The target is a bacterial 4-carboxymuconolactone decarboxylase.

Target sequence: MSNDKSDNVFFDLGLQVRKEVLGAAYVDNTLNQSSDFDREFQRWITSTAWGAIWGRTELSLRDRSLITITQLASLGNLEELALHLRATKNTGLSKSDVKEALMQVGVYSGVPAANAAFRIAKKVFEEMED

Starting antibody Fv, with VH and VL each numbered sequentially: VH: QVQLQESGPGLVKPSETLSLTCTVSGFSFSNYDWHWVRQAPGKGLEWLGVIFPDGWKNYNTPFTSRLTISVDTSKNQFSLKLSSVTAADTAVYYCARDNFNGDFHWGQGTLVTVSS VL: EIVLTQSPDFQSVTPKEKVTITCRASQSVSSYLHWYQQKPDQSPKLLIKHATTLLSGIPSRFSGSGSGTDFTLTINSLEAEDAATYYCQQEDSLPLTFGQGTKLEIK

Structure prediction before any mutation:
């Protein structure tokens, strides 16, 4: 049980889930490299995004990963999209699953957004082992 | 399969800079964590540092002032420089790729001796 | 920094016997503990990831258990080829750290 000043019940679960999805060493680095400027924000997203939402079991990590990828692509948040495309090795989302998701983005969020997302996904996947 | 090969001078004089290169076969750096680890003769493994896909680096505390890790993606090379070496830096140096969650693929290792 | 302490430092073992190696962490590493085998003049070889997951191609006589601070590597029926040095390694927090090693020799 955490003795952190936040005393947030979702923080411990959020840290566990964030590490599982994005990698333990990477997440530890992110939190330890945060400064006084952004430390509270990083701890807050660990509790809220990763603990309170990703930590819910009503959808699998795979399904949450798929939803997240479609949202990032639709919004043009390409750096975060690349991060979550790399995370598919941990969440169990296949390259084919991502292709279908980006096809959906093209229909409901527009061809330019989907086209940019396909370019990023192609690059990331060309550089990953299956 | 990915293959990693360390290369560099096997002998370095005290107070000079140890410089090593890890060459990665048939693969790009963009989506993995890349580590350096060393092992002094007859001793255990010591982690030196990592570079993440987004370019962030993390160095083990004793090395923060002496260690530089860099990547040259055009050459598929991952490098280490350790300045101001002493005999205590004599070790086998390994590069390693982390498949994003702890599954290290190790190079063969290269012995570097620090001696006059 | 998380210190990993292995026990024993070395052991001389008769083939077909059961071998148990322990690793104690100075603070919890959850399940982010890995076990490596290293033979002379070779790179470390990953045996078990995340405390209990046996890697493909590793003989089933190897198993791992534990979580938090106390972990165990078990070799259920030792074979001659298992003579090596074994390391635990945590990946919960940076800096990554290794146990001091356990050397197994065959009698």

Every structure and binding effect described here is predicted by computation rather than measured.

The first mutant changes D to I at VL position 92, in CDR-L3, and is a far poorer predicted binder than its parent, the starting design. D92 holds target K19 with a salt bridge and a backbone hydrogen bond. The mutant cannot be placed reliably on the target, so its contacts are unknown, but a nonpolar, branched side chain is probably a poor partner for lysine. The parent is kept.

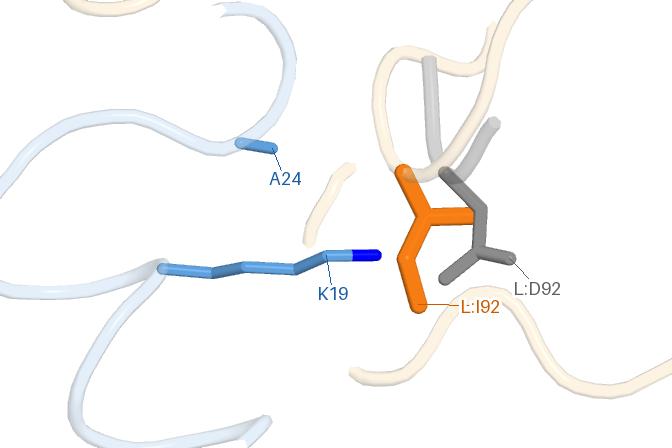
D to I at VL position 92, with the old side chain in gray, the new one in orange and target K19 and A24 in blue. In every panel, a dashed line is a polar contact in that particular model; only those that persist from model to model count as bonds in the text.

Changing L to Y at VL position 94, in the same loop, is predicted to be strongly deleterious. L94 rests against target N29 while its backbone hydrogen-bonds to target D28. No dependable binding geometry emerges with tyrosine, whose ring may be too bulky for this site. Leucine stays.

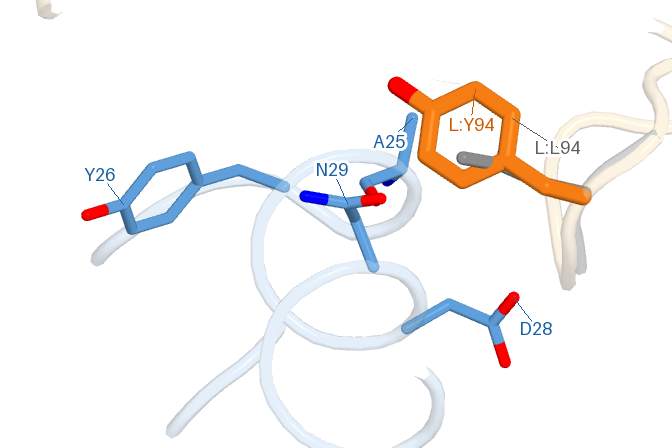
L to Y at VL position 94, overlaid on the parent's pose, with target A25, Y26, D28 and N29.

A double mutant, N to V at VH position 31 and D to N at VL position 92, comes out ahead in the prediction. In CDR-H1, N31 lies against target R86 and V124 and hydrogen-bonds to the latter's backbone. V31 instead contacts target V124, E127 and M128, and its backbone hydrogen-bonds to target R86. Valine plausibly suits this partly nonpolar patch. VL N92 keeps the backbone bond to target K19 and replaces the salt bridge with a hydrogen bond. Elsewhere, VH Y32 and R97 lose their bonds to target E129, although these reappear in later models. Neither mutation can be credited alone, and both pass into the new parent.

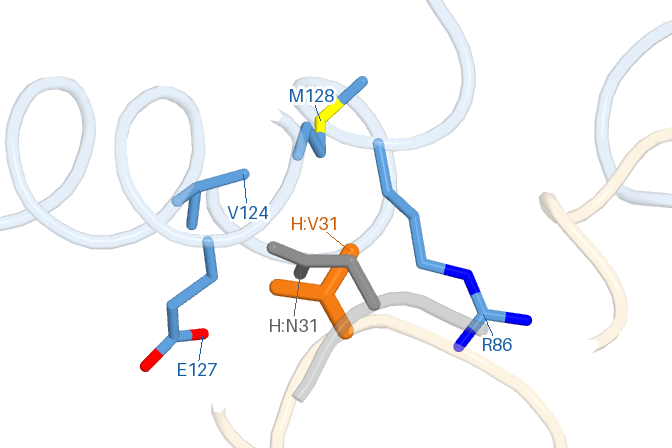
N to V at VH position 31, with target R86, V124, E127 and M128.

The mutation S to K at VL position 31, in CDR-L1, is predicted to stabilize the complex. Serine makes no consistent contact with the target, whereas the longer, positively charged lysine forms a salt bridge with target E20. This pairing appears to outweigh the loss of hydrogen bonds from VH Y32 and VL Y32 to the target backbone at M128 and E20, respectively. VL K31 is carried forward.

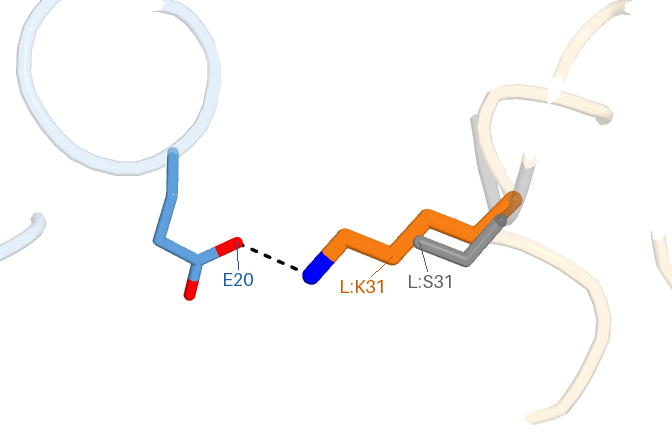
S to K at VL position 31, with target E20.

With V to G at VH position 31, the design ranks worse than the parent. Valine's packing against target V124, E127 and M128 and its backbone bond to target R86 give way to glancing contact with R86 and E127. VH F27 also loses its contact with target E127. Glycine has no side chain to cover the patch and may loosen the loop as well, so valine is retained.

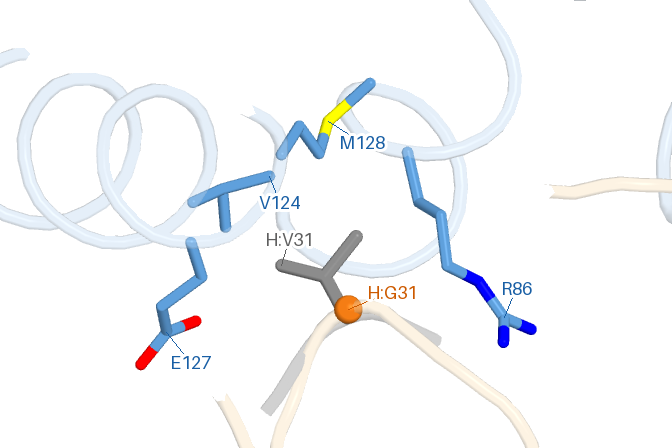
V to G at VH position 31, with target R86, V124, E127 and M128.

Changing S to T at VL position 93, in CDR-L3, is predicted to be neutral. Serine only grazes target D28, and threonine, with its extra methyl group, settles against it. A little more packing on a charged residue seems to be worth little, and the parent keeps serine.

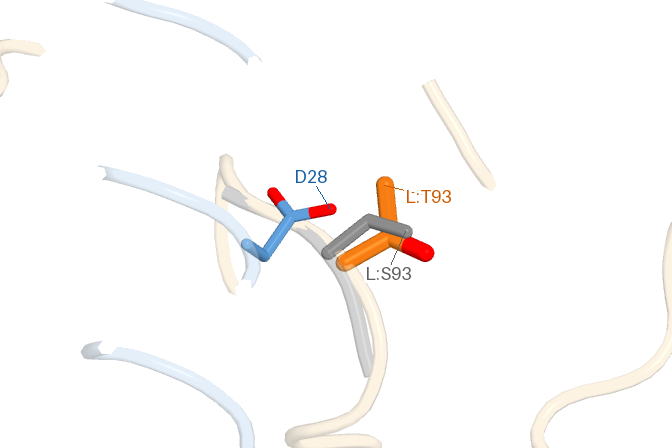
S to T at VL position 93, with target D28.

The mutant with S to T at VH position 30, in CDR-H1, ranks about level with the parent. Both residues hydrogen-bond to target E127, and threonine adds some packing against it. The hydroxyl they share probably does the useful work. The parent is unchanged.

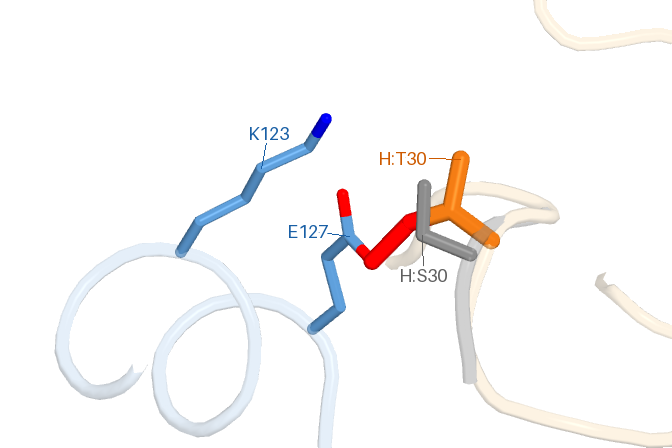
S to T at VH position 30, with target K123 and E127.

Combining Y to H at VH position 32 with N to D at VL position 92 leaves predicted binding essentially unchanged. In CDR-H1, Y32 lies against target M128 and hydrogen-bonds to the backbone of target E129, whereas H32 bonds to the backbone of target E127. VL D92 restores the salt bridge with target K19. In addition, VH R97 gains a salt bridge with target D130, and VH F100 gains contacts with target L22 and A87. The mutations may each be neutral or may cancel, and neither is adopted.

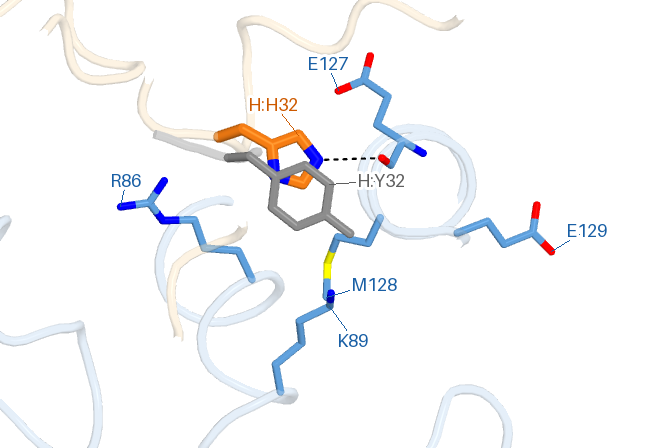
Y to H at VH position 32, with target R86, K89, E127, M128 and E129.

The next mutant pairs F to Y at VH position 52 with R to E at VH position 97, and it comes out far behind in the prediction. In the parent, F52 of CDR-H2 sits against target A25, Y26 and N29, and R97 of CDR-H3 forms a salt bridge with target E129. The mutant's modelled position is too uncertain to assign contacts. Glutamate could repel target E129, and the added hydroxyl could crowd the ring's site, but their effects cannot be separated. Both mutations are dropped.

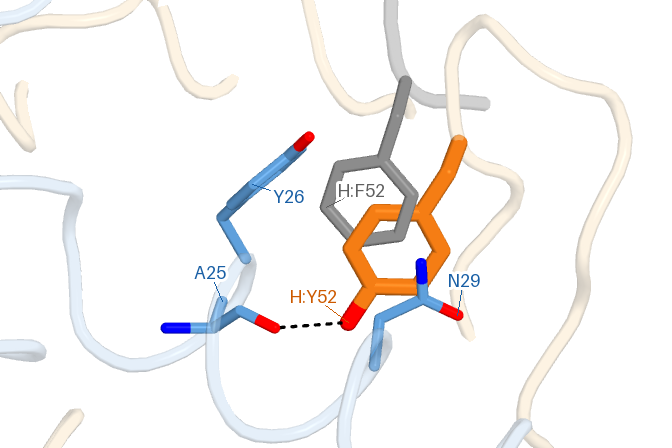
F to Y at VH position 52, with target A25, Y26 and N29.

Changing P to Y at VH position 53, in CDR-H2, gives a better predicted binder. Proline contacts only target R86, while tyrosine also reaches target Y26 and L83. The gain likely comes from the broad ring, which suits aromatic and aliphatic neighbours as well as the flat end of an arginine. This mutant becomes the parent.

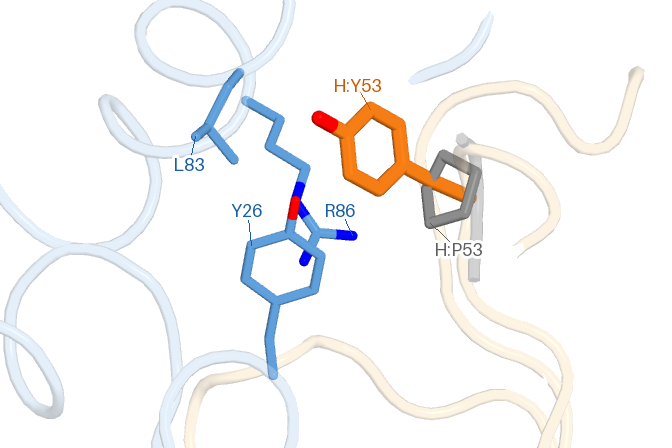
P to Y at VH position 53, with target Y26, L83 and R86.

Together, Y to P at VH position 53 and N to L at VH position 99 are predicted to destabilize the complex. Proline gives up the contacts with target Y26 and L83. In CDR-H3, N99 only brushes target K89, whereas L99 lies against target R86, K89 and M128. Its neighbour VH F100 shifts from target K89 toward L22 and L83, and VH Y32 gains a hydrogen bond to the backbone of target E127. Given the preceding mutant, losing tyrosine is the likely cost, and leucine's own effect remains unresolved. The parent stands.

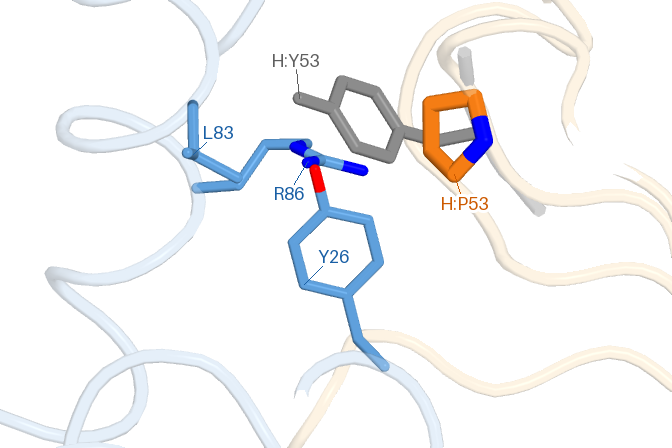
Y to P at VH position 53, with target Y26, L83 and R86.

A mutant carrying L to F at VL position 94 ranks far worse. Phenylalanine preserves the backbone bond to target D28 and the contact with target N29, and adds packing against target A25 and D28. VL E91 also gains contact with target A25, while VH F100 loses its backbone bond to target N90. These contacts do not readily explain so large a drop. Since tyrosine fares similarly, an aromatic ring here may strain the overall fit. Leucine is kept.

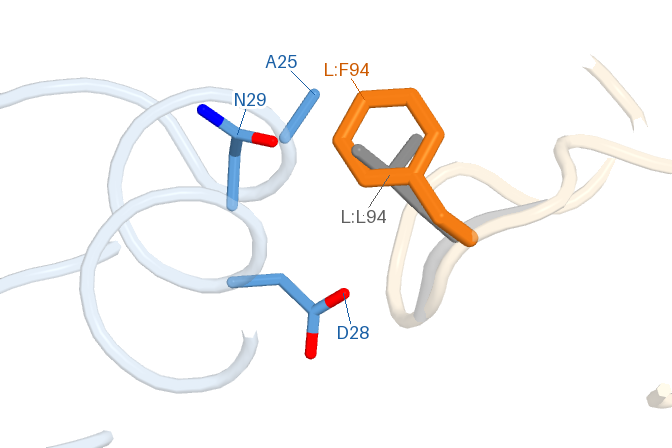
L to F at VL position 94, with target A25, D28 and N29.

The mutation D to V at VH position 54, in CDR-H2, is predicted to be deleterious. Aspartate hydrogen-bonds to target Y26, which valine scarcely reaches. Nearby, VH W56 trades its contact with target Q33 for one with target Y26. That packing apparently cannot replace a polar partner for the tyrosine, and aspartate remains.

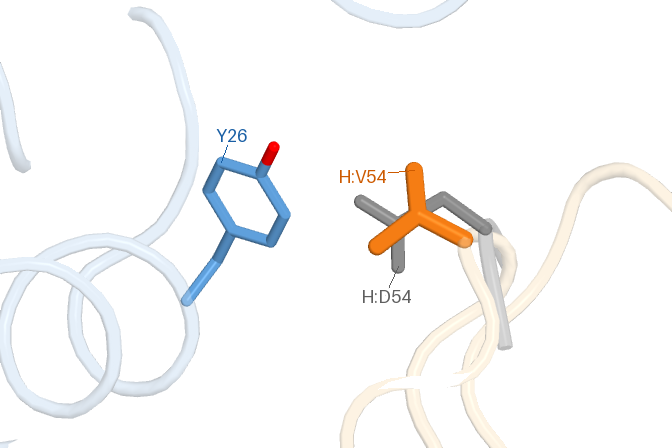
D to V at VH position 54, with target Y26.

Changing F to E at VH position 100, in CDR-H3, yields a poorer predicted binder. Phenylalanine lies along target R86, K89 and N90, with a backbone hydrogen bond to N90. Glutamate makes only marginal contact with target L22, G23, R86 and N90 and forms no salt bridge. Despite its positive charges, this patch seems to favor a large nonpolar surface against its long side chains. The mutation is not kept.

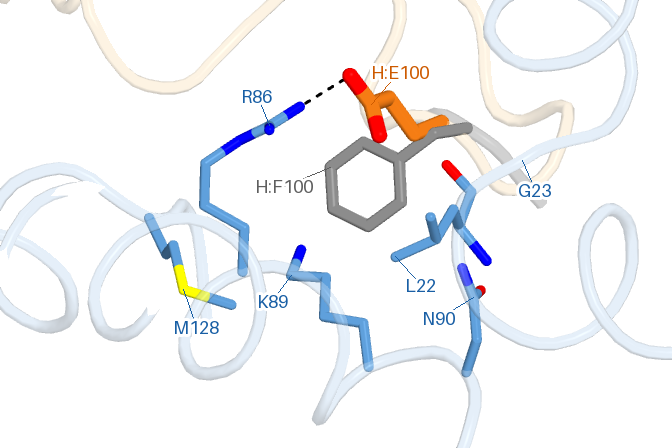
F to E at VH position 100, with target L22, G23, R86, K89, N90 and M128.

The best design overall carries N to V at VH position 31, P to Y at VH position 53, S to K at VL position 31 and D to N at VL position 92. It comes out far ahead of the starting design in the prediction, and its interface is modelled with confidence.

Final sequence: VH: QVQLQESGPGLVKPSETLSLTCTVSGFSFSVYDWHWVRQAPGKGLEWLGVIFYDGWKNYNTPFTSRLTISVDTSKNQFSLKLSSVTAADTAVYYCARDNFNGDFHWGQGTLVTVSS VL: EIVLTQSPDFQSVTPKEKVTITCRASQSVSKYLHWYQQKPDQSPKLLIKHATTLLSGIPSRFSGSGSGTDFTLTINSLEAEDAATYYCQQENSLPLTFGQGTKLEIK

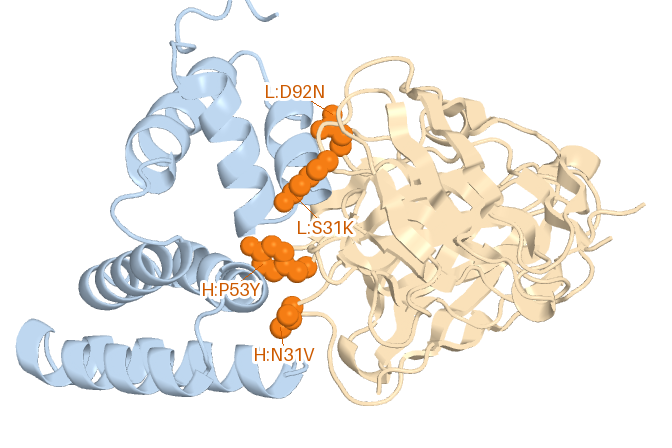
The whole final complex, with the target in pale blue, the binder in pale orange and side chains that differ from the start as orange spheres.

Against this target, the predictions favor aromatic and nonpolar packing from VH. Tyrosine at VH 53 spans target Y26, L83 and R86, phenylalanine at VH 100 covers target R86, K89 and N90, and valine at VH 31 meets target V124 and M128. Around these, they favor matched polar partners: lysine at VL 31 for target E20, aspartate at VH 54 for target Y26, asparagine or aspartate at VL 92 for target K19, and serine or threonine at VH 30 for target E127. VL 94 is best left as leucine, and keeping VH F52 and R97 is prudent, although they are tested only together.

The predictions disfavor aromatic rings at VL 94, branched nonpolar residues at VL 92 or VH 54, glycine at VH 31, proline at VH 53 and glutamate at VH 100. Neither added contact nor an opposite charge nearby is enough to improve predicted binding unless the side chain also fits its site.